Target, a bacterial RES domain-containing protein: MILWRISNHADLSGTGGLLHRGRWHSRGRPVVYLAQSAAGALLEVLVHIEASHPSELPREYQLMEVEVPDDASAHEATLPPSSAWQNDIALTRRIGDQWLASAASLLLRVPSAVVGRTFNALLNPAHPEARACRIVSVARYPFDDRLIG

Starting design, a 92-residue minibinder: SEEEERRRQREALLRLIYEAARQLLEAAGVDSDELDELDRAASEDEDGLERAFQYAIDLLEGILKRAREAGDAEDDEDIQLVEQFLRLARRN

Predicted complex (target, then binder):
């Protein structure tokens, strides 16, 4: 299957997770956030920039297609019914941290807080199956207006 | 040639931004029949893609305007995402 990521680093090491926390993980573990589509990956980046530094869209970004084996181990995040999980970062981080620590599967499927009715996947670089994943394409897009007009 | 490569890159970026606009419109509750019509136009050729993109942008601007007139909070995360997306789209 093909999953998508936008990053300035064209690798699946997930080392940003060692230094920065996210919605689904605490600082200190490698993790890769993947989207169902290229457009989904773009929208997730826009949310991240808005939360950190709204005016600092990078001049260039790398859109990566990530091939994951169709038989890769995957769990689904279990969320309480009718929970306001989008606003409960402690809950979502606890779920992701437990999954990372257990190395129970290569992937954790999580709902998108950004685009309703869609899913994202976390990839655990420490999982043995991670070596079967590869970046199959990298496209560089300038955020400079000269290509659009 | 360099001009052909620049044109291909522009089209690929426009398709990416169009698809992001489409996802935002779907999340805002735009009817699937209308979204399918935009997708058909976007599939025709580069002119069709540009028309579909501009129409999607106009729809998003209208949704944002109506949400503001209804008194929706300025710090609403969905509204902020649409605003940030429109800044990206207008820059490009």
């Amino acid at each position: 299957m093909i999953l998508w990521r936008i990053s300035n680093h064209a690798d699946l090491s997930g080392t940003g997770g060692l230094l920065h926390r996210g919605r689904w993980h605490s600082r200190g573990r490698p993790v890769v956030y993947l989207a169902q589509s290229a457009a989904g990956a773009l929208l997730e980046v826009l949310v991240h920039i808005e939360a950190s530094h709204p005016s600092e869209l990078p001049r260039e970004y790398q859109l990566m297609e990530v091939e994951v084996p169709d038989d890769a181990s995957a769990h689904e995040a279990t969320l309480p019914p009718s929970s306001a999980w989008q606003n409960d970062i402690a809950l979502t981080r606890r779920i992701g941290d437990q999954w990372l620590a257990s190395a129970a599967s290569l992937l954790l499927r999580v709902p998108s807080a950004v685009v309703g009715r869609t899913f994202n996947a976390l990839l655990n670089p420490a999982h043995p199956e991670a070596r079967a994943c590869r970046i199959v394409s990298v496209a560089r897009y300038p955020f400079d207006d000269r290509l659009i007009g | 040639s360099e001009e052909e490569e620049r044109r291909r890159q522009r089209e690929a970026l426009l398709r990416l931004i169009y698809e992001a606009a489409r996802q935002l419109l779907e999340a805002a509750g735009v009817d699937s029949d209308e979204l399918d019509e935009l997708d058909r136009a976007a599939s025709e050729d580069e002119d069709g893609l540009e028309r579909a993109f501009q129409y999607a942008i106009d729809l998003l601007e209208g949704i944002l305007k109506r949400a503001r007139e209804a008194g929706d909070a300025e710090d609403d995360e969905d509204i902020q995402l649409v605003e940030q997306f429109l800044r990206l789209a207008r820059r490009n």

The site is largely hydrophobic. Helix 1 of the binder lies against target A38, A39, L42, L43 and Y141, while helix 4 meets target L42, L46, V47 and F143. All structures and binding effects here are model predictions, not experimental findings. Every mutation is in the binder, and the parent sequence is the best design so far, initially the starting design.

## Variant 1: E19→K

Binder E19, in helix 1, only grazes target A39. Carrying E19→K, the binder is predicted to attach much less firmly, and no reliable pose emerges. The charge reversal may be responsible, but so faint a contact does not explain the loss.

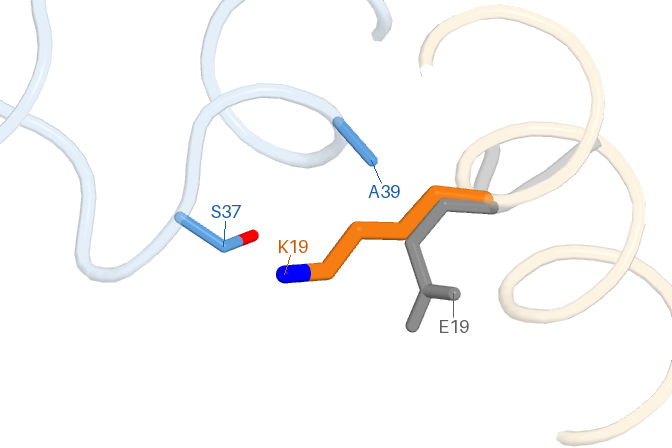
E19→K laid onto the parent's pose near target S37 and A39, with the old side chain gray, the new one orange and target residues blue. Here and below, any dashes link polar atoms that lie close in one sampled model; the text follows the consensus of the predictions, so the two can differ.

## Variant 2: L13→H

Binder L13, in helix 1, rests on target Y141. The L13→H variant is a better predicted binder than the parent sequence and replaces it. H13 hydrogen-bonds to target Y61 and packs against Y61, Y141, P142 and L147. Binder Q9 gains a hydrogen bond to the target R140 backbone, and binder I17 reaches L147. Histidine probably suits this spot because its ring can both pack among tyrosines and pair with a hydroxyl.

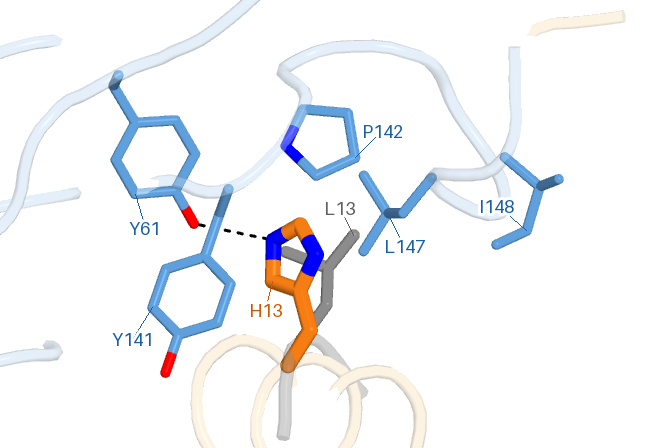
L13→H with target Y61, Y141, P142 and L147.

## Variant 3: L81→F

Binder L81, in helix 4, sits against target V47 and V114. With L81→F, the modelled interaction loses much of its strength, so the parent stays. F81 keeps both valines and adds target L43 and L46, while binder I17 loses L147. The ring may be too bulky here, shifting the binder despite its wider reach.

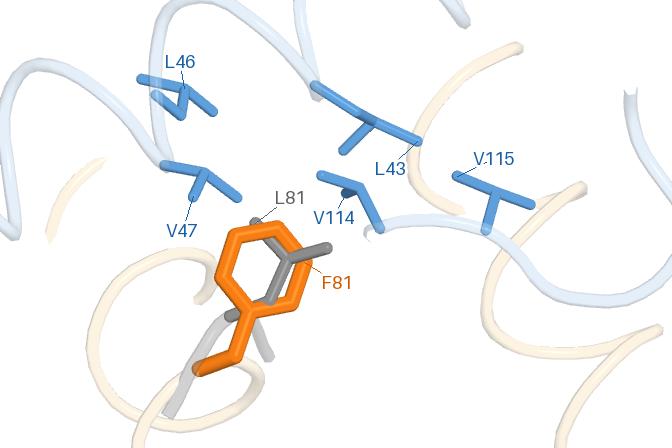
L81→F with target L43, L46, V47 and V114.

## Variant 4: I17→L, L81→R, R90→N

Binder I17 touches target L147, L81 touches V47 and V114, and R90 in helix 4 has no stable partner. With I17→L, L81→R and R90→N together, predicted binding worsens, and none is kept. L17 retains L147, and N90 stays free. R81 packs on V114 and hydrogen-bonds to its backbone but loses V47, while binder E26 gains a salt bridge to target R117. A charge on this nonpolar patch may cost more than the new bonds repay, though no mutation is isolated.

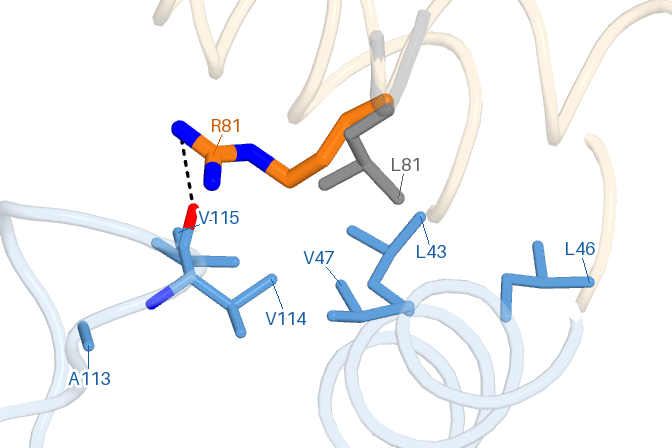
L81→R with target L43, V47, V114 and V115.

## Variant 5: L24→E, L81→I, A89→N

Binder L24, in helix 1, covers target L43, L81 meets V47 and V114, and A89 makes no lasting contact. For this variant, the interface is computed to bind far worse, leaving the parent in place. No dependable pose is found. Glutamate against a target leucine is a plausible cause, but the other mutations may contribute.

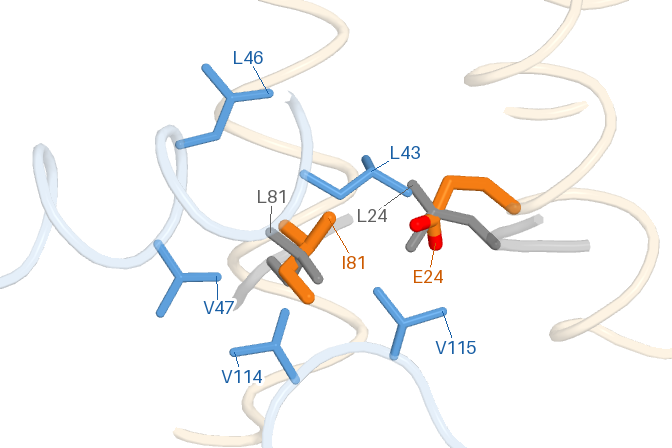
L81→I and L24→E with target L43, V47 and V114.

## Variant 6: R87→Y

Binder R87, in helix 4, has no consistent target contact. Carrying R87→Y, the binder is expected to attach about as firmly, and the parent is retained. Y87 finds no partner either, which probably explains the indifference, although binder I17 slips off target L147.

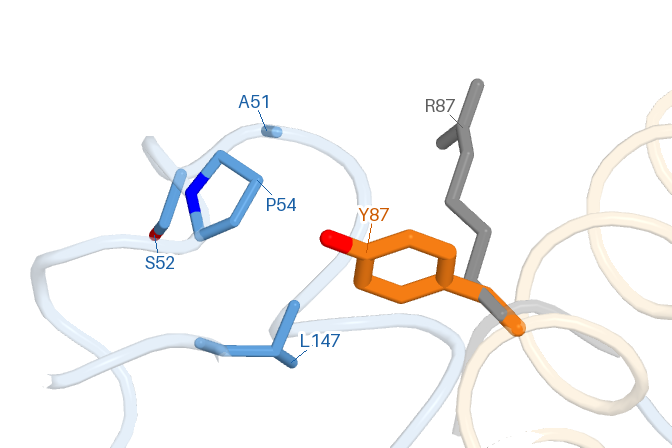
R87→Y with target A51, S52, P54 and L147.

## Variant 7: L24→F, E26→R, R91→A

Binder L24 lies on target L43, E26 brushes R117, and R91 at the end of helix 4 leans on D145. This variant is a far worse predicted binder than the parent and is dropped. Its placement is uncertain. Crowding at L43, repulsion from R117 and removal of a positive charge near D145 are all possible causes.

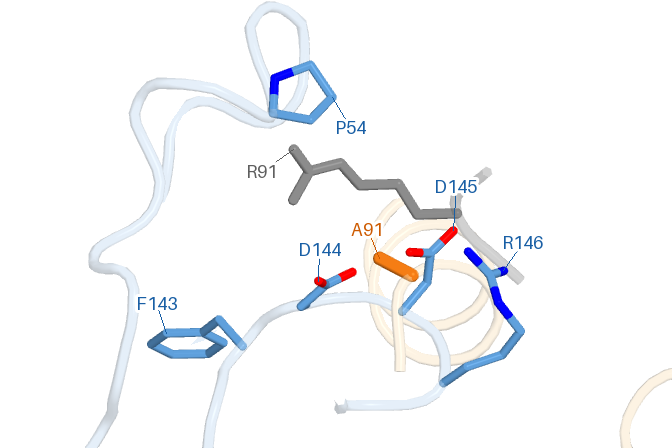
R91→A laid onto the parent's pose near target F143, D144, D145 and R146.

## Variant 8: Q84→W, F85→G, R91→K

Binder Q84 and F85, in helix 4, both contact target L46, and R91 contacts D145. The modelled interaction loses a great deal of strength against the parent, which stands. No credible pose remains. Glycine removes a packing ring and tends to destabilize helices, making it a suspect, though the bulky tryptophan could also interfere.

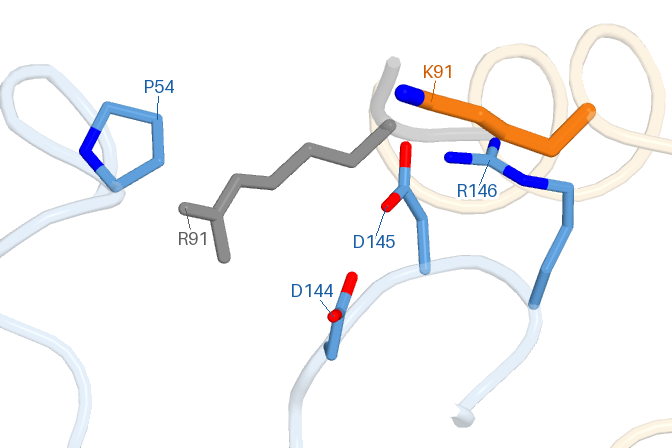
R91→K laid onto the parent's pose near target D144, D145 and R146.

## Variant 9: R91→K

Here binder R91, which lies against target D145, changes alone. With R91→K, predicted binding roughly holds, and the parent is unchanged. K91 leaves D145 and just skims target F143. The arginine contact therefore seems dispensable, and the loss in variant 8 more likely comes from position 84 or 85.

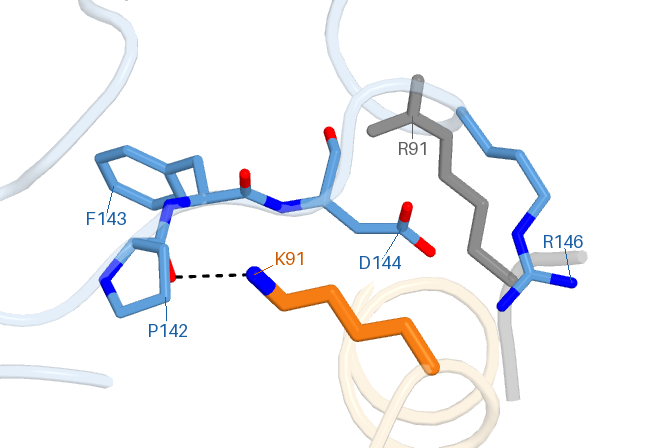
R91→K near target P142, F143, D144 and R146, with the parent laid onto the variant's pose.

## Variant 10: E19→I, Q23→L, F85→H

Binder E19 grazes target A39, Q23 in helix 1 hydrogen-bonds to S37, and F85 packs against L46. This variant's interface is predicted to bind far worse, and it is set aside. It has no trustworthy pose. Losing the hydrogen bond or making position 85 more polar could matter, and E19 is again replaced, but the effects cannot be separated.

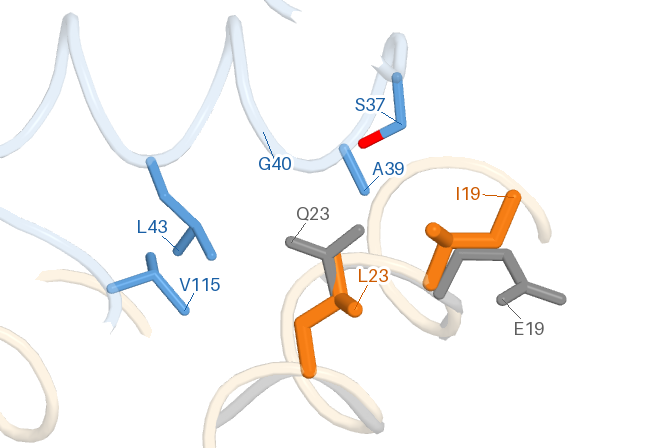
Q23→L and E19→I laid onto the parent's pose near target S37, A39, L43 and V115.

## Variant 11: L88→F

Binder L88, in helix 4, nestles against target L42, L46 and F143. Carrying L88→F, the binder is predicted to attach much more firmly, and this becomes the parent sequence. F88 keeps those partners and reaches target Y61. Binder Q9 now touches Y141 and binder R91 forms a backbone hydrogen bond with D145, while binder H13 and I17 lose L147. The larger ring probably fills this leucine- and aromatic-lined pocket more completely.

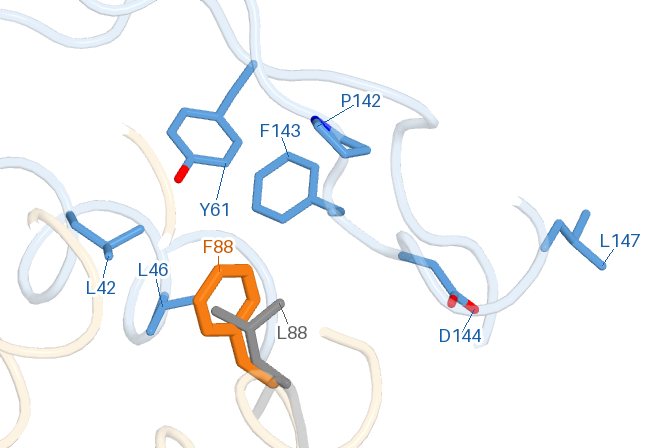
L88→F with target L42, L46, Y61 and F143.

## Variant 12: L24→Q, L81→F, R90→K

In this parent, binder L24 touches target L43, L81 touches V114, and R90 is at the fringe of R146. The variant is a much poorer predicted binder and is not kept. Q24 stays on L43, F81 spans L43, V47 and V114, K90 has no firm contact, and binder F85 gains L43. The contacts show no clear defect, but L81→F was also costly alone and may be again.

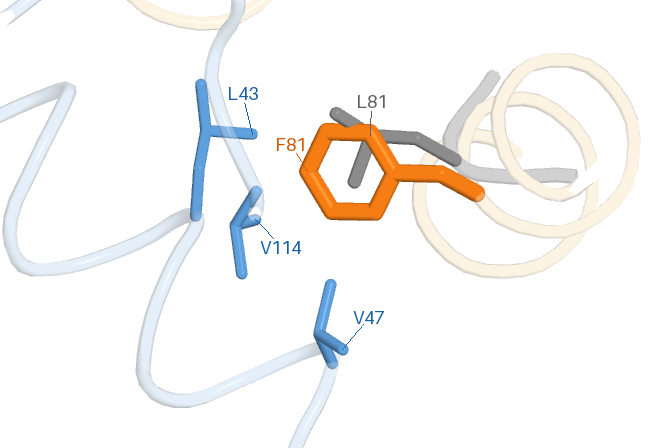
L81→F with target L43, V47 and V114.

## Variant 13: F88→I

Binder F88 contacts target L42, L46, Y61 and F143. With F88→I, the computed interaction weakens sharply, so phenylalanine stays. I88 holds L46 and F143 but misses L42 and Y61. The binder's Q9 packing on Y141 and R91 backbone bond to D145 also disappear. Hydrophobicity alone seems insufficient, as the shorter, branched side chain probably underfills the pocket.

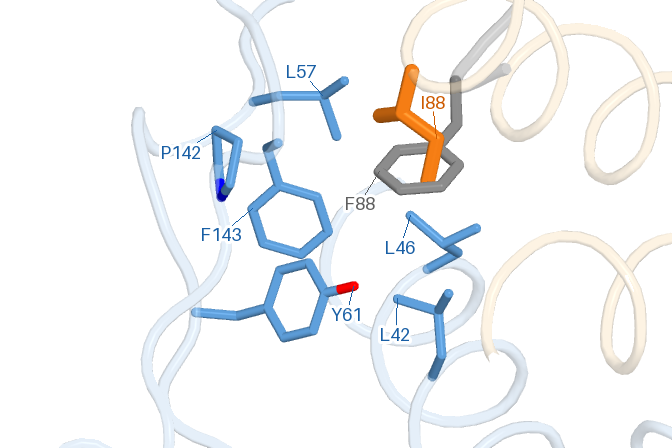
F88→I with target L42, L46, Y61 and F143.

## Variant 14: I17→W, Q80→R, Q84→I

Binder I17 and Q80 (helix 4) lack steady contacts in this parent, and Q84 rests on target E50. With I17→W, Q80→R and Q84→I, predicted binding improves, and all three enter the parent sequence. W17 packs against target L42, L46 and L147 and hydrogen-bonds to Y61. I84 covers L46, V47 and E50, while R80 has no stable partner. Binder H13 and L14 pick up L147 and A20 gains A39, whereas Q9 loses R140 and Y141 and L16 loses A39. Added nonpolar burial at 17 and 84 is the likely benefit, though neither is tested alone.

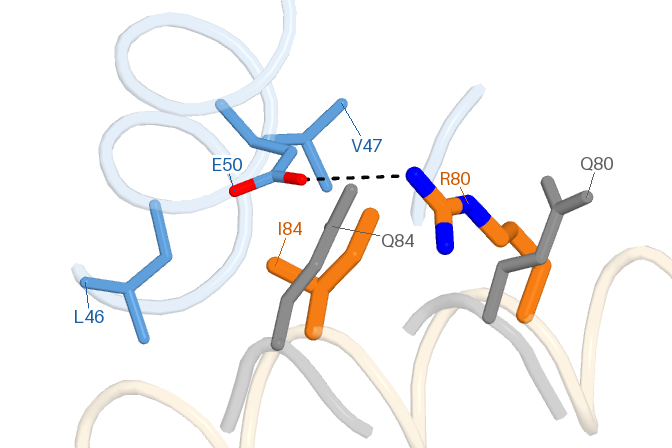
Q84→I and Q80→R with target L46, V47 and E50.

## Variant 15: A20→F, Q23→L, R87→L

Binder A20, in helix 1, fits against target A39 and L43, Q23 touches V115, and R87 now forms a salt bridge with E50. This variant's interface is expected to bind far worse, and the parent remains. F20 contacts target L42, L43 and L46, L23 keeps V115, and L87 loses the salt bridge. Binder L24 and F85 leave L43, and L81 leaves V115. The ring may wedge the surfaces apart, though the lost charge pair could matter too.

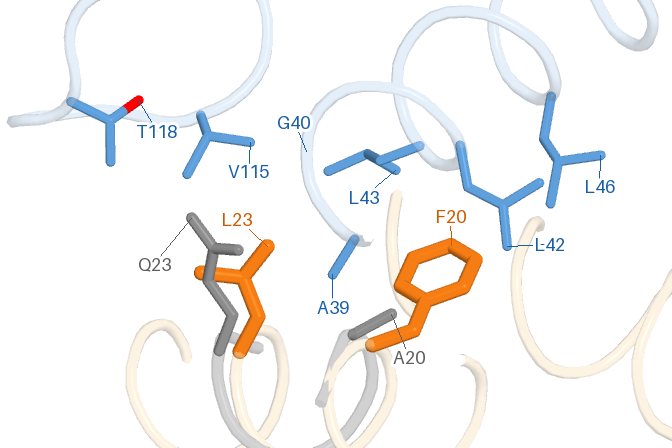
A20→F and Q23→L with target A39, L42, L43, L46 and V115.

## What the target wants

Variant 14 is the best design overall. It carries L13→H, I17→W, Q80→R, Q84→I and L88→F, and is predicted to bind far better than the start, with a confidently modelled interface.

Final sequence: SEEEERRRQREAHLRLWYEAARQLLEAAGVDSDELDELDRAASEDEDGLERAFQYAIDLLEGILKRAREAGDAEDDEDIRLVEIFLRFARRN

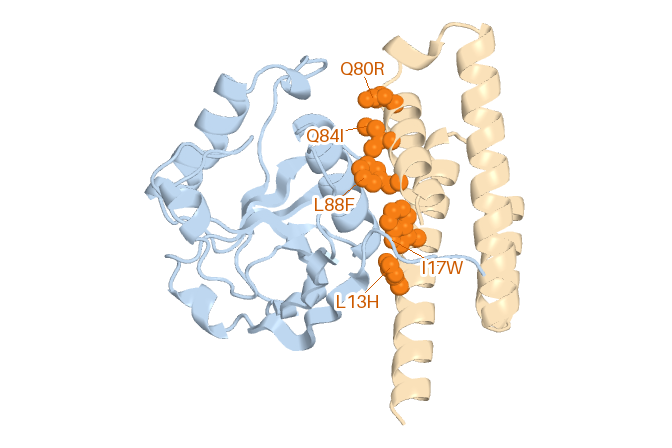
The final complex, with the target pale blue, the binder pale orange and side chains that differ from the start as orange spheres.

The predictions favor rings facing the target's hydrophobic surface around L42, L46, Y61 and L147. The clearest evidence supports histidine at binder position 13, hydrogen-bonding to target Y61, and phenylalanine at 88, which in the final model packs against target L46, I49 and L57. Tryptophan at 17 and isoleucine at 84 are supported only jointly, alongside R80.

Around this core, the models favor keeping binder L81 on target V114 and V115, and L16 on A38, L42 and Y141. Less certainly, they favor a small residue at 20, nonpolar L24 and F85 against target L43, and R87 paired with target E50. Position 91 tolerated lysine on an earlier parent. The predictions argue against lysine at 19, phenylalanine at 81 and isoleucine at 88. Extra bulk appears to help only where the target leaves room for it.